# Mutating a minibinder against ribonuclease VapC

The target is the bacterial ribonuclease VapC.

Target sequence: MGVATGLRGFRTGALHQPPAANTRESGAVKPLYLLDTGWIVRHLRGVQAYTETLLKIGAPQLALSILSLAELYEGVYRARDPAAAERAVMTFVSDKTILPITEPITRLFGQERARLRQQNQLIGDIDLLIAATCLAHELILLTTNPRHFERVEGLQIISAPW

Starting binder sequence: MKSLKELLKEIEKVIEKDKNKDALRILLMALRFAVIKRKDKLEEVYKFAVDYIKKADVKDKDKLIKLFEEIKKLKQ

Here is the predicted structure of the unmutated complex.
């Protein structure tokens, strides 16, 4: 629970099912940035600075983890108008790369979790899997809550809009 | 010839007192990342950073652009 799990909402896996392994086997993917759920939520709530940053970057350079979709769908089903919330989420993700959890990501997760456990610095499992996704695909993480992610070795983080 | 580490230190000294320092640090961080890990993105990231510096109310624009260019040209 020490992770900022207040990021929520998830679109179902029916998002036109990304190609098997949305990444090439080499690990190099077209996007440069991976969004965490909090950035997406701020955009959907109309916080202009976060929206403007996404527009500057451009949809082809943006990815998100399938786990962020899971968090977004929690928010959808808790929304006052779930149908409208789902449409907003589906529209947002329709032009962005959605990355699955792959076996290399699970290895990175296990290695880093063991290291953090030894240091008594564990972070939440969803955040750690998101971080491992960034490491596996060599992505920059865009997050609204950098504190726990800063514990992950090798992770490049941007935590404020520009 | 300056190293990446030396260039990063020099740029940070220029940036730290600029009102746009947060944005400039983000752009610098993205450029560093591209040089080290994503050379396929290097030119795009460089051009984006230079466009920001030219359009924003940034002090020492020419110096920052030159230093960013030196990072792009590093032989890795």
């Amino acid at each position: 629970m020490g992770v900022a799990t207040g990021l929520r909402g998830f679109r179902t896996g029916a998002l036109h099912q990304p190609p098997a392994a949305n990444t090439r086997e080499s690990g190099a993917v077209k996007p440069l940035y991976l969004l965490d759920t909090g950035w997406i939520v701020r955009h959907l709530r109309g916080v202009q600075a976060y929206t403007e940053t996404l527009l500057k970057i451009g949809a082809p350079q943006l990815a998100l983890s399938i786990l962020s979709l899971a968090e977004l769908y929690e928010g959808v089903y808790r929304a006052r108008d779930p149908a409208a919330a789902e449409r907003a989420v589906m529209t947002f993700v329709s032009d962005k790369t959605i990355l699955p959890i792959t076996e290399p990501i699970t290895r990175l997760f296990g290695q880093e979790r063991a290291r953090l456990r030894q240091q008594n610095q564990l972070i939440g499992d969803i955040d750690l899997l998101i971080a491992a996704t960034c490491l596996a695909h060599e992505l920059i993480l865009l997050t609204t809550n950098p504190r726990h992610f800063e514990r992950v070795e090798g992770l490049q983080i941007i935590s404020a809009p520009w | 010839m300056k190293s990446l580490k030396e260039l990063l230190k020099e740029i940070e000294k220029v940036i730290e007192k600029d009102k746009n320092k947060d944005a400039l640090r983000i752009l610098l961080m993205a450029l560093r990342f591209a040089v080290i890990k994503r050379k396929d993105k290097l030119e795009e990231v460089y051009k984006f950073a230079v466009d920001y510096i030219k359009k924003a109310d940034v002090k020492d624009k020419d110096k920052l652009i030159k230093l960013f260019e030196e990072i792009k040209k590093l032989k890795q």

Nothing here has been assayed: every structure and every effect on binding is a model's prediction.

## Candidate 1: V45L

V45L is a predicted loss for binding against the starting design, our first incumbent. V45, in the binder's third helix, only grazes target L32. With leucine there, the model cannot place the binder reliably. A loose contact can look like room to grow, but leucine is longer and branches differently, and it may not fit this space. The incumbent stays.

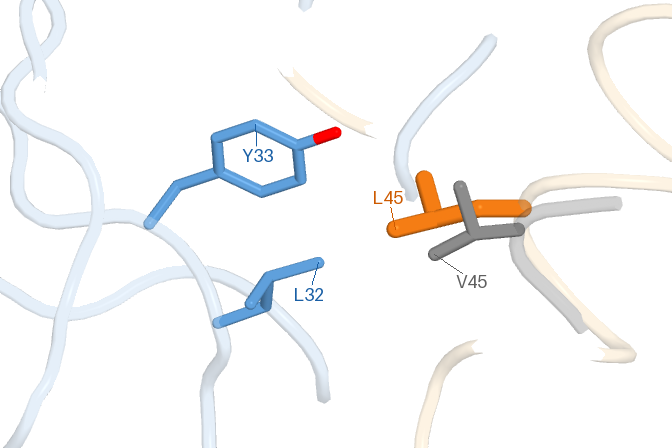
Binder mutation V45L beside target L32 and Y33, with the old side chain in gray, the new one in orange and target residues in blue. Here and below, any dashes link polar atoms that lie close in one sampled model; the description keeps to bonds found in a majority of the models.

## Candidate 2: A30W

For A30W, the computed consequence for complex formation is a loss. A30, in the binder's second helix, lightly touches the target's strand residues Y33 and I140. The tryptophan variant has no dependable bound arrangement. Those neighbours suit a hydrophobic group, so the likelier problem is the bulk of the indole ring. Alanine is kept.

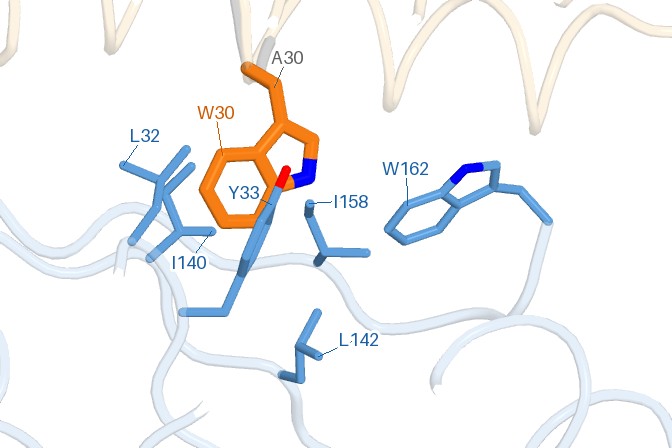
A30W laid onto the incumbent's pose, with target residues including Y33, I140 and W162.

## Candidate 3: I26L

When I26L is introduced into the incumbent, predicted binding is weakened. From the binder's second helix, I26 rests against target I158 and W162; with leucine, the placement of the binder becomes uncertain. The two side chains match in size and are both hydrophobic, which suggests that the position of the branch matters here. The mutation is dropped.

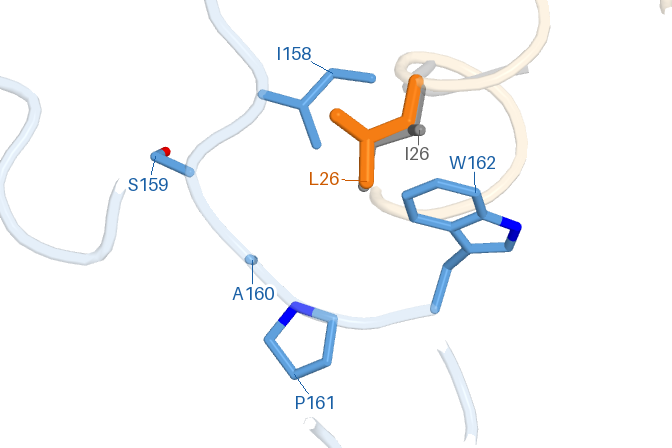
I26L overlaid on the incumbent's pose, beside the target segment from I158 to W162.

## Candidate 4: R38S

According to the structural model, R38S decreases binding to the target. R38 reaches from a binder loop to hydrogen-bond with the backbone of target P31 and E138, while lying against L32 and E138. The serine variant yields no trustworthy complex. Serine can form hydrogen bonds, but it is probably too short to bridge these two target loops. Arginine stays.

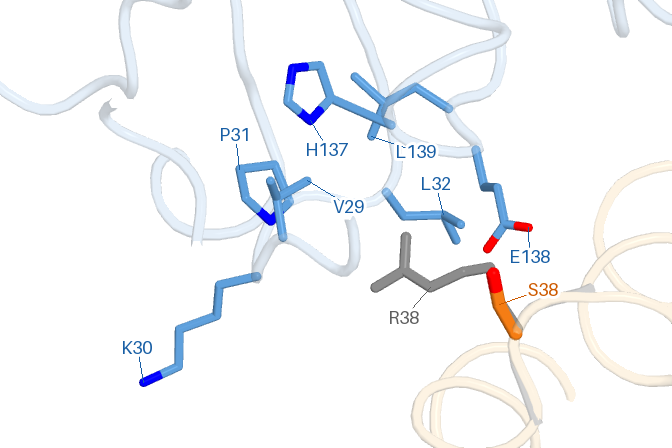
R38S superimposed on the incumbent's pose, with target residues including P31, L32 and E138.

## Candidate 5: F33K

Against the incumbent, F33K is predicted to make a poorer binder. F33, in the binder's second helix, nestles among target L32, E138, L139, I140 and Q156. With lysine, the model finds no convincing way to seat the binder. Trading a flat ring for a flexible, charged chain plausibly sacrifices packing and puts a charge among nonpolar groups. The incumbent is unchanged.

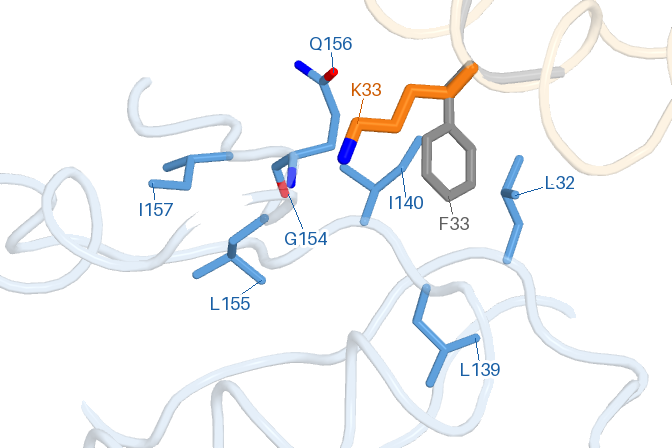
F33K laid onto the incumbent's pose, near target L32, L139, I140 and Q156.

## Candidate 6: K41E

Once K41E is introduced, the modelled interaction with the target weakens. K41, in the binder's third helix, hydrogen-bonds to target Q61 and to the backbone of target K30. The glutamate variant cannot be positioned with confidence. Lysine donates hydrogen bonds and glutamate ordinarily only accepts them, so a backbone carbonyl would probably lose its partner. Lysine is retained.

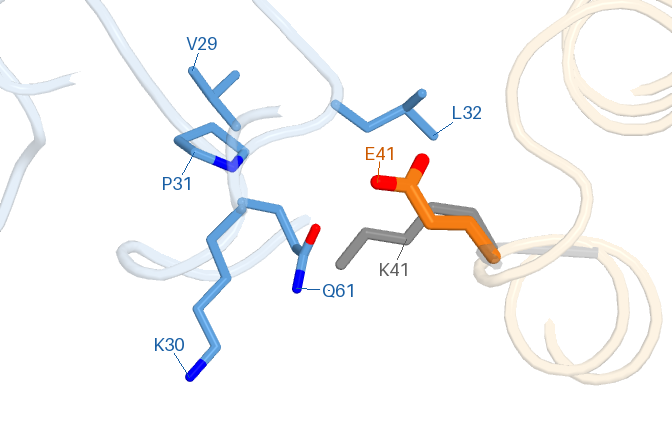
K41E overlaid on the incumbent's pose, with target V29 through L32 and Q61.

## Candidate 7: F33L

F33L is a loss for predicted binding. The binder's phenylalanine spans a patch running from target loop residue L32 to strand residues I140 and Q156, whereas leucine leaves the bound arrangement in doubt. Since leucine adds no charge, the result suggests that hydrophobicity alone is insufficient and that the ring's broad face matters. F33 stays.

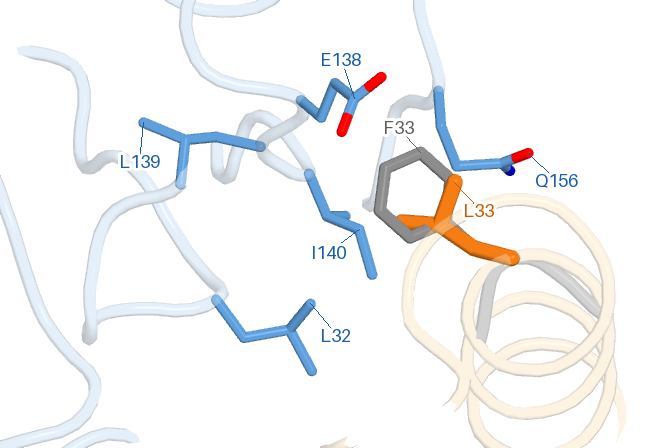
F33L superimposed on the incumbent's pose, among target L32, E138, L139, I140 and Q156.

## Candidate 8: F33V

With F33V, the expected effect on complex formation is a loss. No reliable complex emerges to show what replaces the ring's contacts around target L139 and I140. Valine is shorter than leucine and less favourable in a helix, so it may both underfill the site and unsettle the binder's second helix. The mutation is discarded.

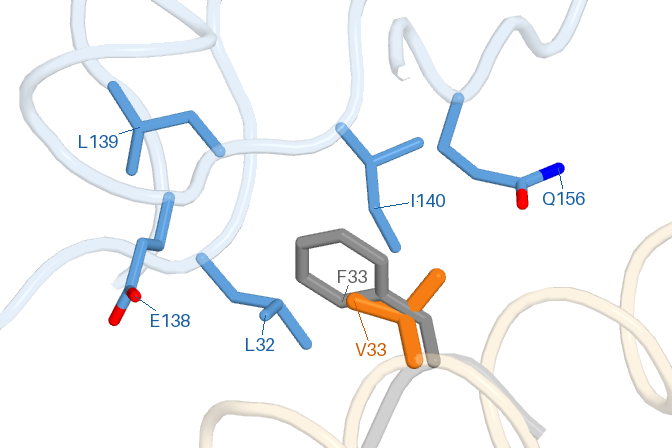
F33V laid onto the incumbent's pose, among target L32, E138, L139, I140 and Q156.

## Candidate 9: R38L

When R38L enters the incumbent, computed binding is weakened, and the binder's position is no longer well defined. Leucine could in principle mimic arginine's nonpolar contact with target L32, but its side chain cannot hydrogen-bond to the backbone of target P31 or E138. Together with the serine result, this points to a need for both reach and hydrogen-bond donors. R38 remains.

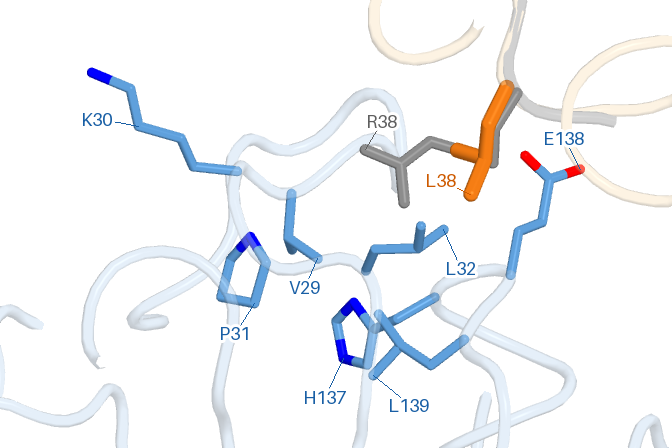
R38L overlaid on the incumbent's pose, with target V29 through L32 and H137 through L139.

## Candidate 10: M29L

According to the model, M29L increases binding. M29, in the binder's second helix, only brushes target Q156 and I157. Leucine settles against I140, Q156 and I158, all in target strands. Its compact, branched shape seems to suit this surface better than flexible methionine, joining the patches already covered by binder I26 and F33. This candidate becomes the incumbent.

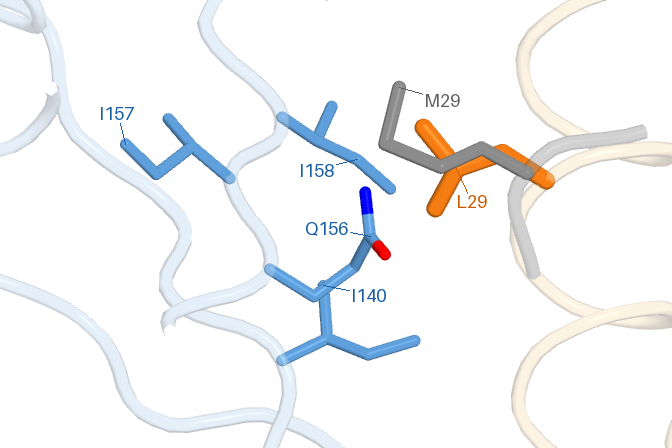
M29L beside target I140, Q156, I157 and I158.

## Candidate 11: D22E

Against the incumbent carrying M29L, D22E is predicted to make a better binder. Neither aspartate nor glutamate at this position in the second helix keeps a steady contact with the target. Elsewhere, binder R38 gains a hydrogen bond to the backbone of target V29, and binder K41 stops packing against target K30.

These contacts do not clearly explain the gain, though glutamate's greater preference for helices might contribute. D22E is carried forward with M29L.

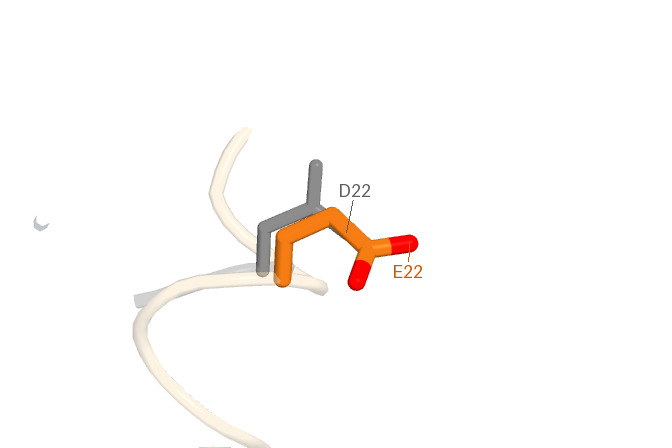
D22E on the binder, with no target residue close enough to be drawn.

## Candidate 12: R32F

Once R32F is introduced, the predicted interaction weakens sharply. R32, in the binder's second helix, makes only glancing contact with target Q156, yet the phenylalanine variant has no credible placement. So faint a contact does not account for so large a loss. The ring may crowd its neighbours, or arginine's charge may help in less direct ways. The incumbent stands.

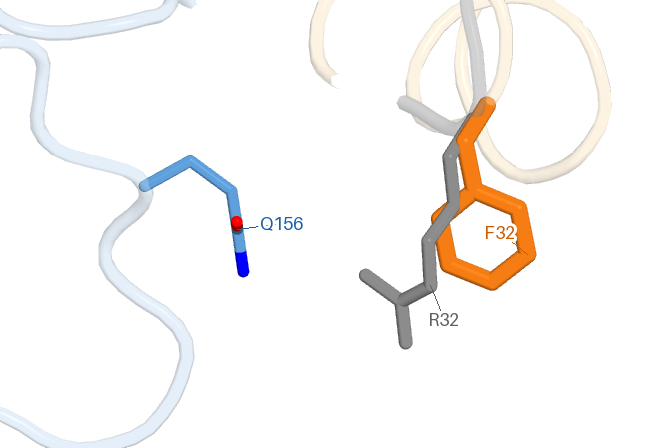
R32F beside target Q156.

## Candidate 13: E44P

E44P is a computed loss for binding. In the incumbent, E44 on the third helix hydrogen-bonds to target Q61. Proline makes no lasting target contact, and the bond from binder R38 to the backbone of target V29 also disappears. Proline lacks the backbone hydrogen used in helical bonding, so it may distort the helix as well as remove a polar contact. E44 is kept.

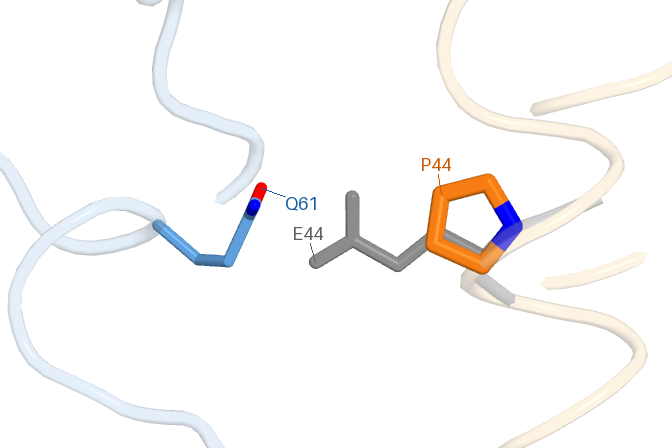
E44P beside target Q61.

## Candidate 14: F33K

For F33K, now made alongside M29L and D22E, the predicted consequence is a large loss in complex formation. The incumbent's F33 still lies against target L32, E138, L139, I140 and Q156, and lysine again leaves the model unsure where the binder sits. The added packing from binder L29 apparently cannot make up for the missing ring. The mutation is rejected.

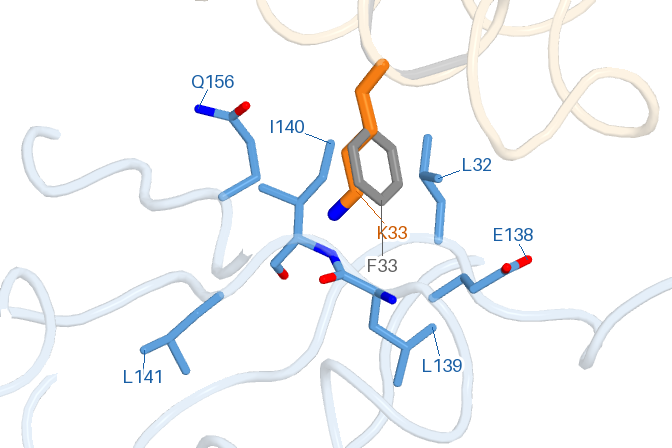
F33K superimposed on the incumbent's pose, with target L32, E138 through L141 and Q156.

## Candidate 15: F33H

When F33H is introduced into the incumbent, modelled binding is weakened. Histidine keeps the packing against target I140 and Q156 and adds a hydrogen bond to the backbone of E138, but gives up packing against L32, E138 and L139. The smaller, more polar ring seems to do only part of phenylalanine's job, with the new bond failing to repay the lost coverage. F33 stays.

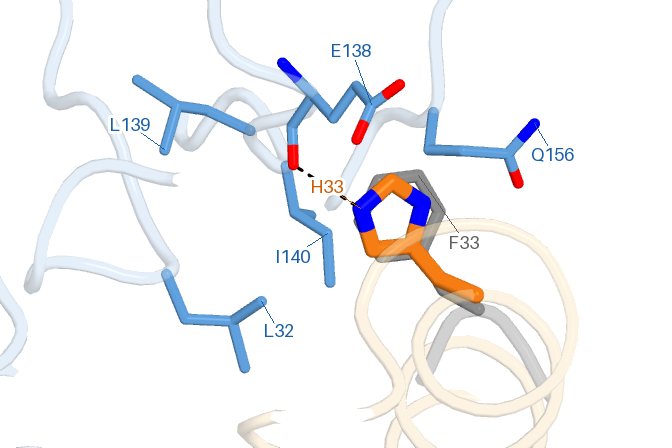
F33H among target L32, E138, L139, I140 and Q156.

## Candidate 16: F48M

According to the structural model, F48M greatly increases binding. In the incumbent, F48 on the third helix leans on target K56. Methionine instead meets I57, in the same target helix, and W162 at the target's C terminus. Packing also appears elsewhere: binder I26 against target A160, binder L27 against target W162, and binder K41 once more against target K30.

The flexible chain may reach a hydrophobic surface that the rigid ring fits less well, letting the binder settle more snugly. F48M is carried forward.

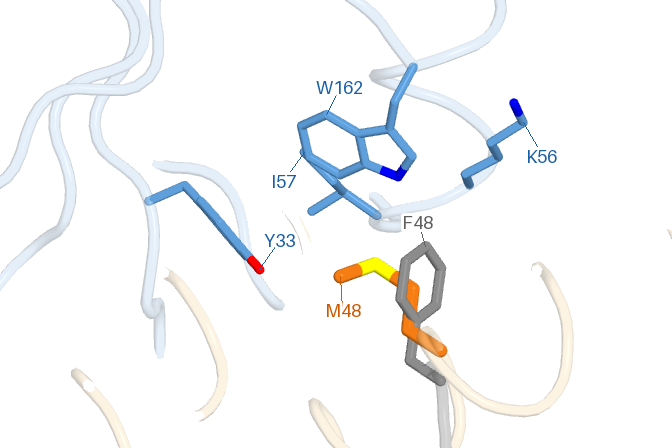
F48M with target Y33, K56, I57 and W162.

## The design with D22E, M29L and F48M

The best design overall combines D22E, M29L and F48M. It is predicted to bind far better than the starting design, and its interface is modelled with confidence.

Final binder sequence: MKSLKELLKEIEKVIEKDKNKEALRILLLALRFAVIKRKDKLEEVYKMAVDYIKKADVKDKDKLIKLFEEIKKLKQ

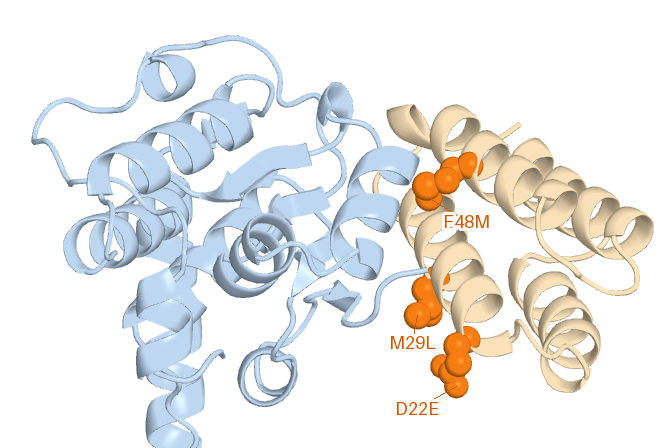
The whole final complex, with the target in pale blue, the binder in pale orange and the side chains that differ from the start as orange spheres.

## What VapC wants from a binder

The predictions favor closely fitted hydrophobic side chains along the binder's second helix. Phenylalanine at position 33 covers the target patch around L32, L139 and I140 and outperforms lysine, leucine, valine and histidine. Leucine at 29 lies on the target strands, and isoleucine at 26 meets target I158, A160 and W162. Binder A23 and L27 also touch W162, as does methionine at 48, which is preferred to phenylalanine and reaches target I57.

Beside this hydrophobic surface, the predictions favor long hydrogen-bond donors. Arginine at binder position 38 links the backbone of target P31 and E138, and lysine at 41 engages target Q61 and the K30 backbone. Binder E44 rests against Q61 in the final model. Glutamate is also preferred to aspartate at 22, without steady target contact.

The changes to avoid in the binder are shortening R38, reversing the charge of K41, placing proline at 44, and introducing tryptophan at 30 or phenylalanine at 32. Even conservative swaps depend on the site: leucine improves predicted binding at 29 but weakens it at 26 and 45.